How can a small helical protein grip a surface that mixes greasy side chains with acidic ones? Nonpolar groups favor being covered, while carboxylates are costly to take out of water unless they receive a polar partner. The site considered here, on a nucleotidyltransferase domain-containing protein from Chloroflexota, presents both kinds of chemistry.

The target sequence is: MREYHWPAEGTQLVAGVQPPGFAPVTEEALDEIVRRIVAELQPEKIILFGSYAYGAPSGDSDADLLVIMETDARSADRYLAVSRLLRPRPFPLDILVKTPGEIAQALERGDFFIHEIVTQGRVLYERYH

The starting binder, a 63-residue minibinder, is: PSRIAIYFFVRAEAEKRLARGGEPADDILRQVVAAAIRHFGSPSIRPRAERLARKTIEQLLRQ

A model of the two together, with the target as the first chain:
Amino acid sequence: MREYHWPAEGTQLVAGVQPPGFAPVTEEALDEIVRRIVAELQPEKIILFGSYAYGAPSGDSDADLLVIMETDARSADRYLAVSRLLRPRPFPLDILVKTPGEIAQALERGDFFIHEIVTQGRVLYERYH
Amino acid sequence: PSRIAIYFFVRAEAEKRLARGGEPADDILRQVVAAAIRHFGSPSIRPRAERLARKTIEQLLRQ
Repeated sequence: MREYHWPAEGTQLVAGVQPPGFAPVTEEALDEIVRRIVAELQPEKIILFGSYAYGAPSGDSDADLLVIMETDARSADRYLAVSRLLRPRPFPLDILVKTPGEIAQALERGDFFIHEIVTQGRVLYERYH
Repeated sequence: PSRIAIYFFVRAEAEKRLARGGEPADDILRQVVAAAIRHFGSPSIRPRAERLARKTIEQLLRQ
């Protein structure tokens, strides 16, 4: 079964097990999460990474999200701003928020973790222009 | 513990130890992995912590 709201960019969500006590990680659920974040925070990009993007998710896997947006907030406040939009959580989520400048600096210094996310992650949203 | 938490902990520990200098990379790897297991209280993270620590150390030494 193919989800309509996912672009035909050649990838589907890596379908995984249902986390205990949570709904399944589906493309509909991710799309709703994306809509909430975009509407409130207007990010540059949202990337799904980790097991659900390129691995083999298990019952204890988080869905890992990188939210790239301009902000002067400290890391804890960034996390809270996104986390509040996702209550109640449909499934376990892990959230990393970075500015475009922080991503650029990480890539310039060869940060393999950020590089893996931006090259192998699944782009869920990208602001045009 | 999340992949994000393990990565940033491991990176910070590796950077700190490499900055002191004078320690072989294999010793730093062992110390960083041990520190992560103690910090998160979970021996089960060892494969992930080891993979992330090794890649971090290799990257930092390449510079």

All structures here are computed, and the effect of each mutation is inferred from how a model rates the interface rather than from measurement. Each variant is compared with the baseline, the best design up to that point, beginning with the starting binder.

What does I4L do in the binder's first helix? Predicted affinity falls sharply. The binder's I4 rests against the target's F49, D94, I95 and L96, and with leucine the model finds no reliable pose. The two side chains differ only in branching, so fit may matter here beyond greasiness alone.

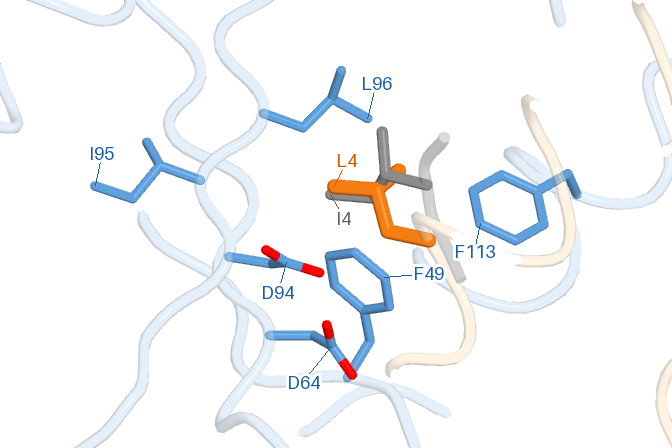
I4L near target F49, D94, I95 and L96, with the old side chain in gray, the new one in orange and target residues in blue. Dashes in these pictures mark polar contacts in a single prediction; only those that persist from model to model count as bonds in the text.

What about R11E, farther along that helix? This mutation is predicted to be strongly deleterious. The binder's R11 forms a salt bridge with target D111 but also lies near the like-charged target R109. Glutamate might suit R109, yet it would face D111 with another negative charge. No dependable complex emerges, suggesting that the attraction to D111 matters more.

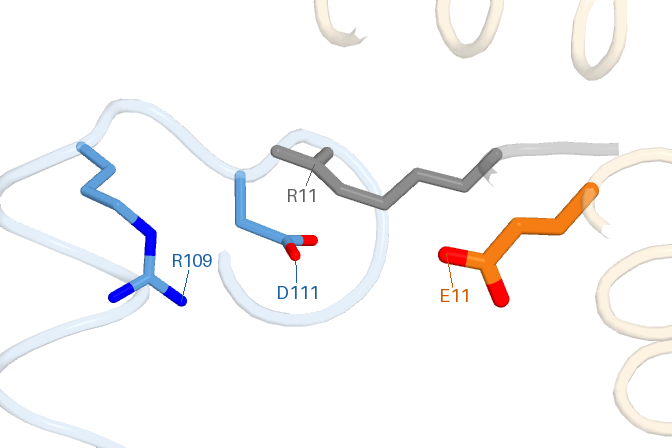
R11E with target R109 and D111.

How does the neutral replacement R11Q fare? Predicted affinity falls, though less than with glutamate. The binder's Q11 makes no lasting contact with the target, giving up both the bridge to D111 and the unfavorable closeness to R109. The order of arginine, glutamine and glutamate is consistent with a preference for positive charge here in the starting design.

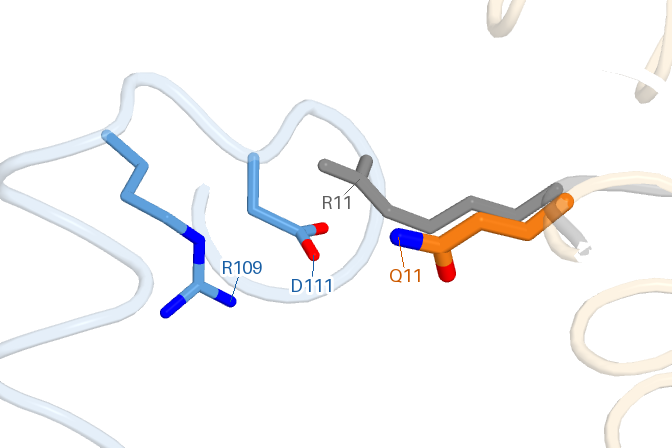
R11Q beside target R109 and D111.

What happens when R3K and Y7I are combined in the first helix? By the model, the variant is far less likely to bind. The binder's R3 lies against target G50 and F113 and pairs with D64, while its Y7 covers target F112 and F113 and hydrogen bonds to D111. Lysine keeps the charge but loses the flat guanidinium group, and isoleucine has neither ring nor hydroxyl. The pose becomes uncertain, and either mutation could be responsible.

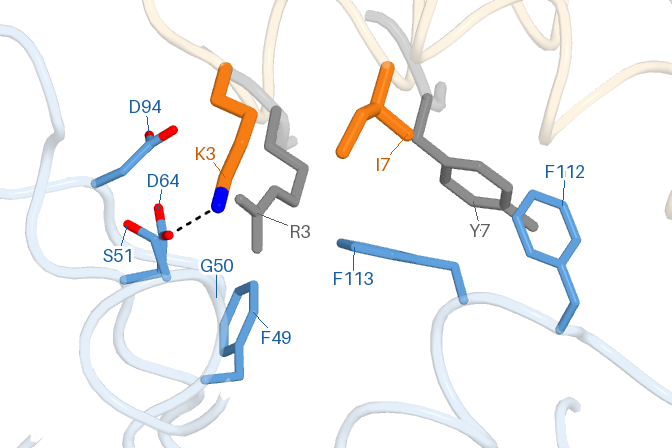
R3K and Y7I with target G50, D64, F112 and F113.

What is the effect of I4Q? Predicted affinity drops steeply, and the model cannot place the binder with confidence. Glutamine brings a polar amide to the spot where isoleucine meets target F49, I95 and L96, whose side chains offer no hydrogen bonds. That mismatch is plausible, but leucine also fares badly, so shape may contribute too.

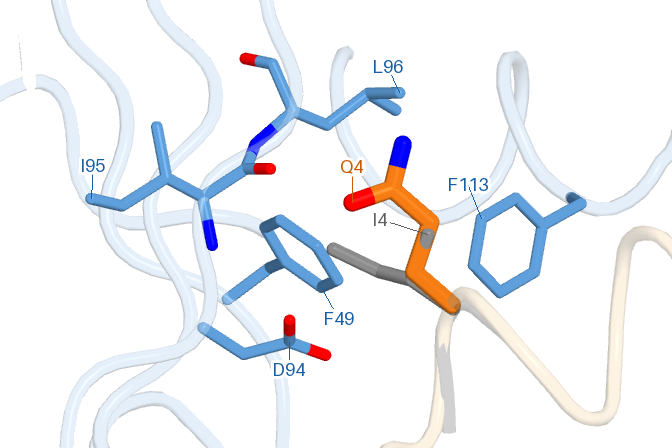
I4Q laid onto the earlier design's pose, near target F49, I95 and L96.

How does the binder respond to R3Y together with Y7K? The pair is predicted to be highly deleterious. Tyrosine at binder position 3 cannot keep the salt bridge to target D64, and lysine at position 7 removes the ring that lies on target F112 and F113. With no trustworthy pose to inspect, the two effects cannot be separated.

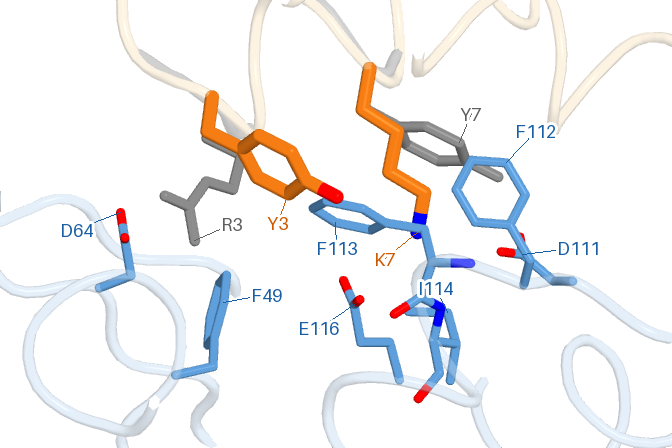
R3Y and Y7K laid onto the earlier design's pose, among target D64, D111, F112 and F113.

And R3Y with Y7R? Again the modelled affinity falls a long way, and the binder has no well-defined placement. Arginine could in principle stack on the target's phenylalanines or pair with its D111, but it does no better than lysine. Every variant so far that replaces the binder's Y7 also changes position 3, so the importance of that tyrosine is only suggested.

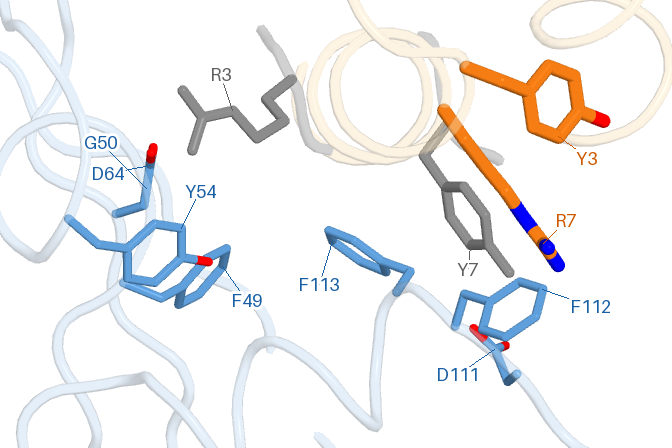
R3Y and Y7R with target G50, D64, D111, F112 and F113.

What comes of I4L combined with its neighbor A5R? Predicted affinity rises, and this variant becomes the baseline. The binder's L4 keeps contact with target F49 and L96, leaves D94 and I95, reaches F113, and hydrogen bonds through its backbone to D64. Binder A5 has no stable contact, whereas R5 just grazes target D94.

The surroundings shift too. Binder S2 now touches target D62, and binder R3 trades F113 for Y54 and gains a backbone hydrogen bond to D64. The binder's Y7 loses its bond to target D111, and its F8 leaves target L96. Since I4L alone is strongly deleterious in the model, A5R appears to rescue it, perhaps through attraction to the acidic surface. So faint a contact hardly explains the gain, however, and A5R is not tested alone.

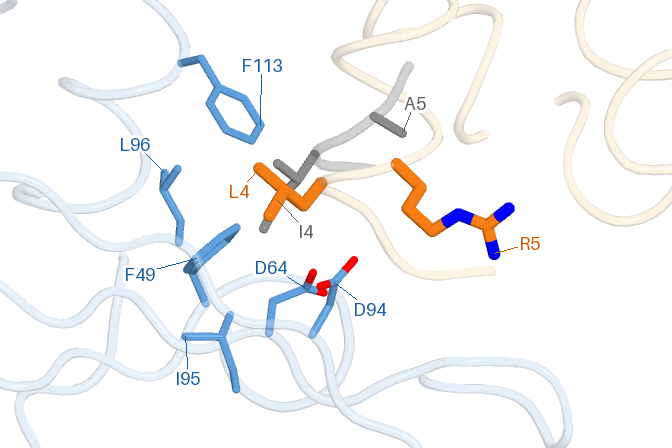
I4L and A5R with target F49, D64, D94, L96 and F113.

What follows from P1E at the binder's N-terminus plus S44P in its third helix? The model makes this variant much less likely to bind and gives no reliable pose. Binder P1 brushes the target loop of D60, S61 and D62, where glutamate could be repelled. Binder S44 hydrogen bonds to target D60, and proline removes its hydroxyl while constraining the backbone. Either or both could account for the loss.

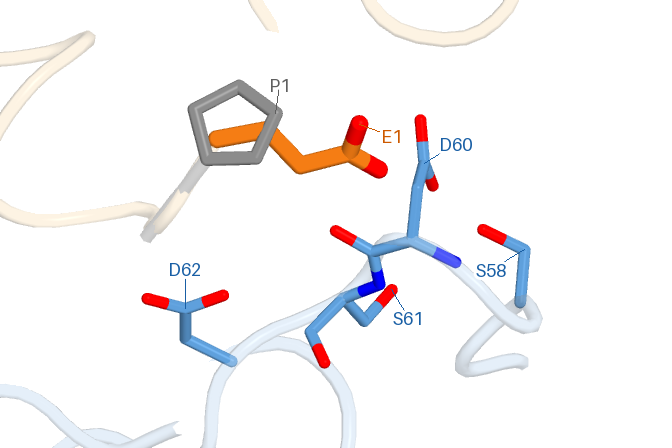
P1E laid onto the earlier design's pose, beside target D60, S61 and D62.

How does K55I, in the third helix, turn out? There is a large fall in predicted affinity. The binder's K55 lays its hydrocarbon stem on target F112 and pairs its charged tip with target E116. Isoleucine is greasy but shorter and uncharged, so it probably cannot do both jobs, and the model no longer settles on a complex.

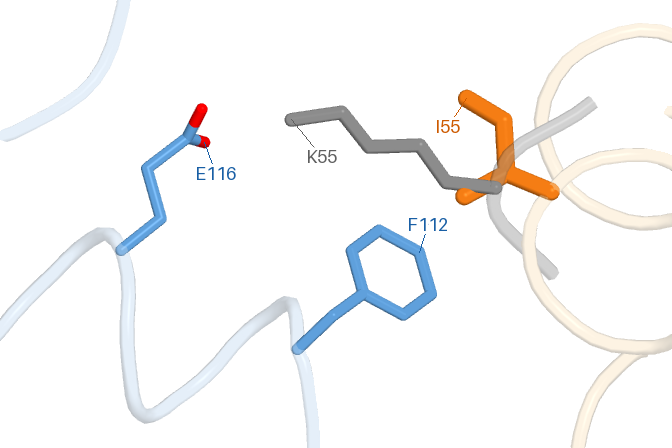
K55I with target F112 and E116.

What does S2T do in the loop before the first helix? It is predicted to be severely deleterious. The binder's S2 sits against target D62 and D94 and hydrogen bonds to D94. Threonine retains the hydroxyl, yet the pose becomes unreliable, which suggests that its extra methyl group crowds the site or turns the hydroxyl away.

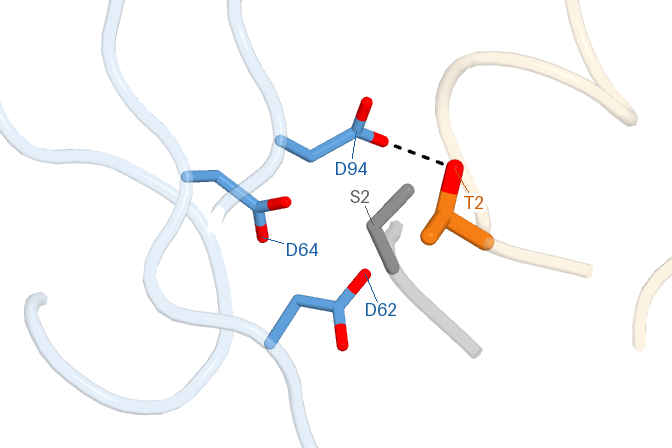
S2T among target D62, D64 and D94.

What about P1N on its own? Predicted affinity falls greatly, with no convincing pose. Binder P1 only skims target D60, S61 and D62, so its contacts explain little. Asparagine is uncharged, so repulsion is not the cause here, and proline's rigidity may instead help position the residues that follow.

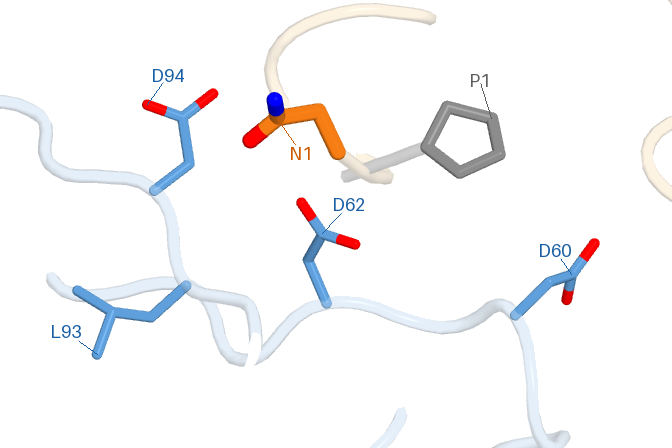
P1N laid onto the earlier design's pose, near target D60, D62 and D94.

How does T56F affect the third helix's fit? By the model, binding becomes far less likely. The binder's T56 makes only glancing contact with target F112. A phenylalanine might add ring stacking, but no credible complex results. Its bulk may displace F112 or disturb the packing of the binder's own helices.

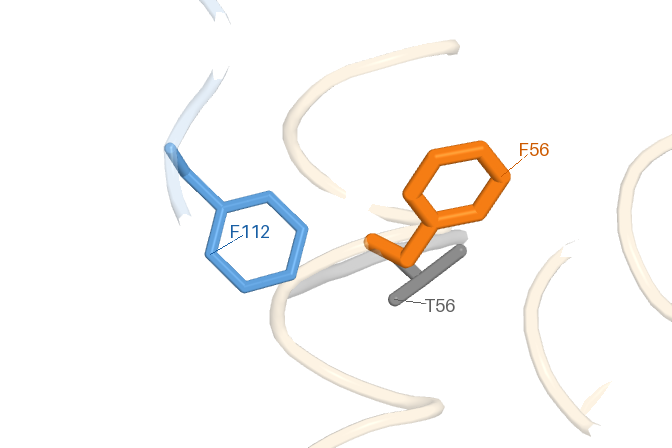
T56F next to target F112.

What is the outcome of S2K? The mutation is predicted to be very deleterious, leaving the pose in doubt. Lysine has the charge to complement target D62 and D94, but it is much longer than the serine lodged against them. Taken with S2T, this points to a snug site that favors a small side chain at binder position 2.

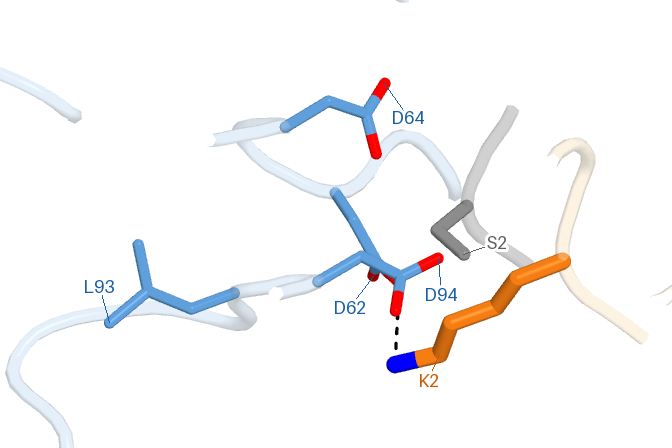
S2K among target D62, D64 and D94.

What does R3Y do by itself in the current baseline? Predicted affinity rises sharply, and the variant becomes the new baseline. Binder R3 lies against target G50 and Y54, bonds through its backbone to D64, and by now forms its salt bridge with E116. Y3 keeps the packing and backbone bond, adds target F49 and F113, and hydrogen bonds to E116. Its ring seems to fill this aromatic hollow better while its hydroxyl still serves the carboxylate.

Elsewhere, binder P1 settles onto target D60, binder R5 forms a salt bridge with target D94, and binder R48 hydrogen bonds to target S51, although binder K55 loses its bridge to E116. The earlier variants containing R3Y lack both Y7 and the L4 and R5 pair, so either difference could explain their opposite result.

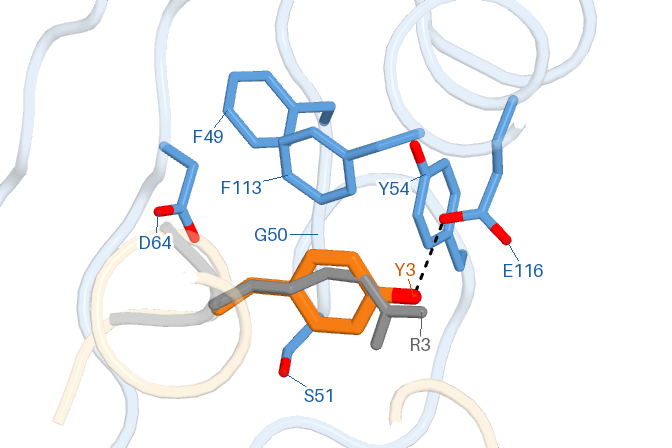
R3Y with target F49, G50, Y54, D64, F113 and E116.

What happens with F8R in the first helix and T56S in the third? The pair is predicted to be neutral, so the baseline stays. Binder F8 no longer has a steady target contact, and R8 merely brushes target L96. Binder S56 grazes target F112 just as threonine does, while binder Q59 moves its hydrogen bond from the backbone of target F112 to that of G110. Both positions look peripheral, though opposing effects could be cancelling.

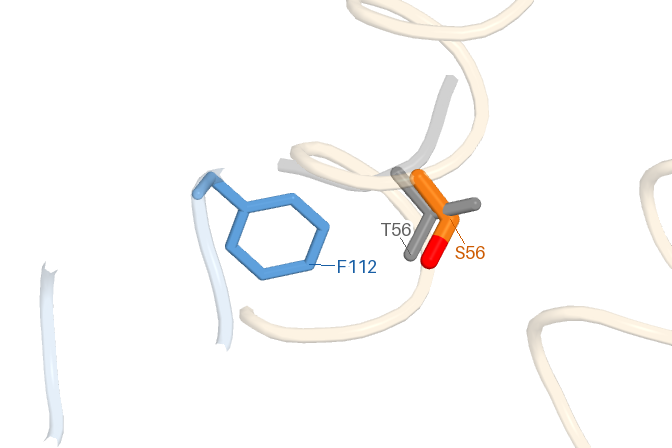
T56S beside target F112.

And D27A, in the binder's second helix? Predicted affinity is essentially unchanged, and the mutation is not carried forward. Neither aspartate nor alanine makes a sustained contact with the target, which probably explains why removing this charge matters so little.

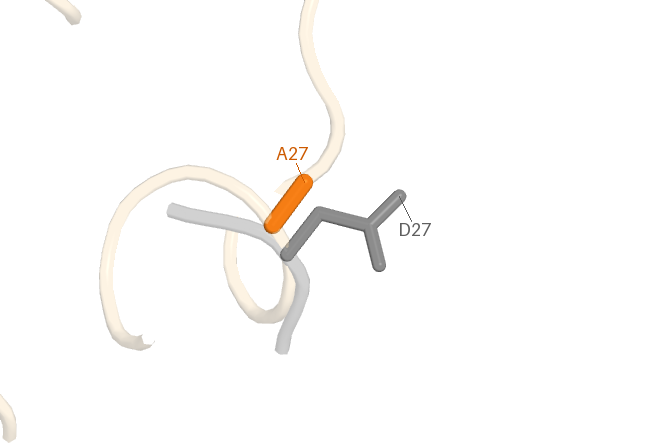
D27A, with no target residue close enough to be drawn.

The best design overall carries R3Y, I4L and A5R. It has a confidently modelled interface and a far higher predicted affinity than the starting binder.

Its sequence is: PSYLRIYFFVRAEAEKRLARGGEPADDILRQVVAAAIRHFGSPSIRPRAERLARKTIEQLLRQ

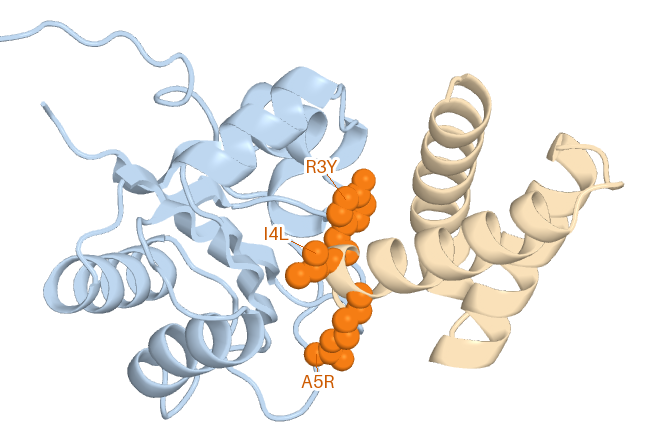
The whole final complex, with the target in pale blue, the binder in pale orange and side chains that differ from the start as orange spheres.

What, then, does this target want from a binder? The predictions favor an aromatic and aliphatic center on the first helix. Binder position 3 suits a tyrosine that packs among target F49, G50, Y54 and F113 and bonds to E116. Position 4 suits a nonpolar side chain against target F49 and L96, with leucine favored only in the company of R5, which pairs with target D94. Binder Y7, L52, K55 and Q59 gather around target F112, and the long, charged K55 is preferred over isoleucine.

At the acidic rim, the predictions favor keeping binder P1 and a small hydroxyl-bearing S2. Binder S42, S44 and R48 engage target D60, and binder R51 pairs with target E116, although none of these four is tested alone. Arginine is also preferred at binder position 11, on evidence from the starting design. The changes to avoid, by the model, are a larger residue at position 2, glutamine at 4, an acid at 11 and a bulky ring at 56, and replacing Y7 looks risky. Positions 8 and 27 appear more forgiving.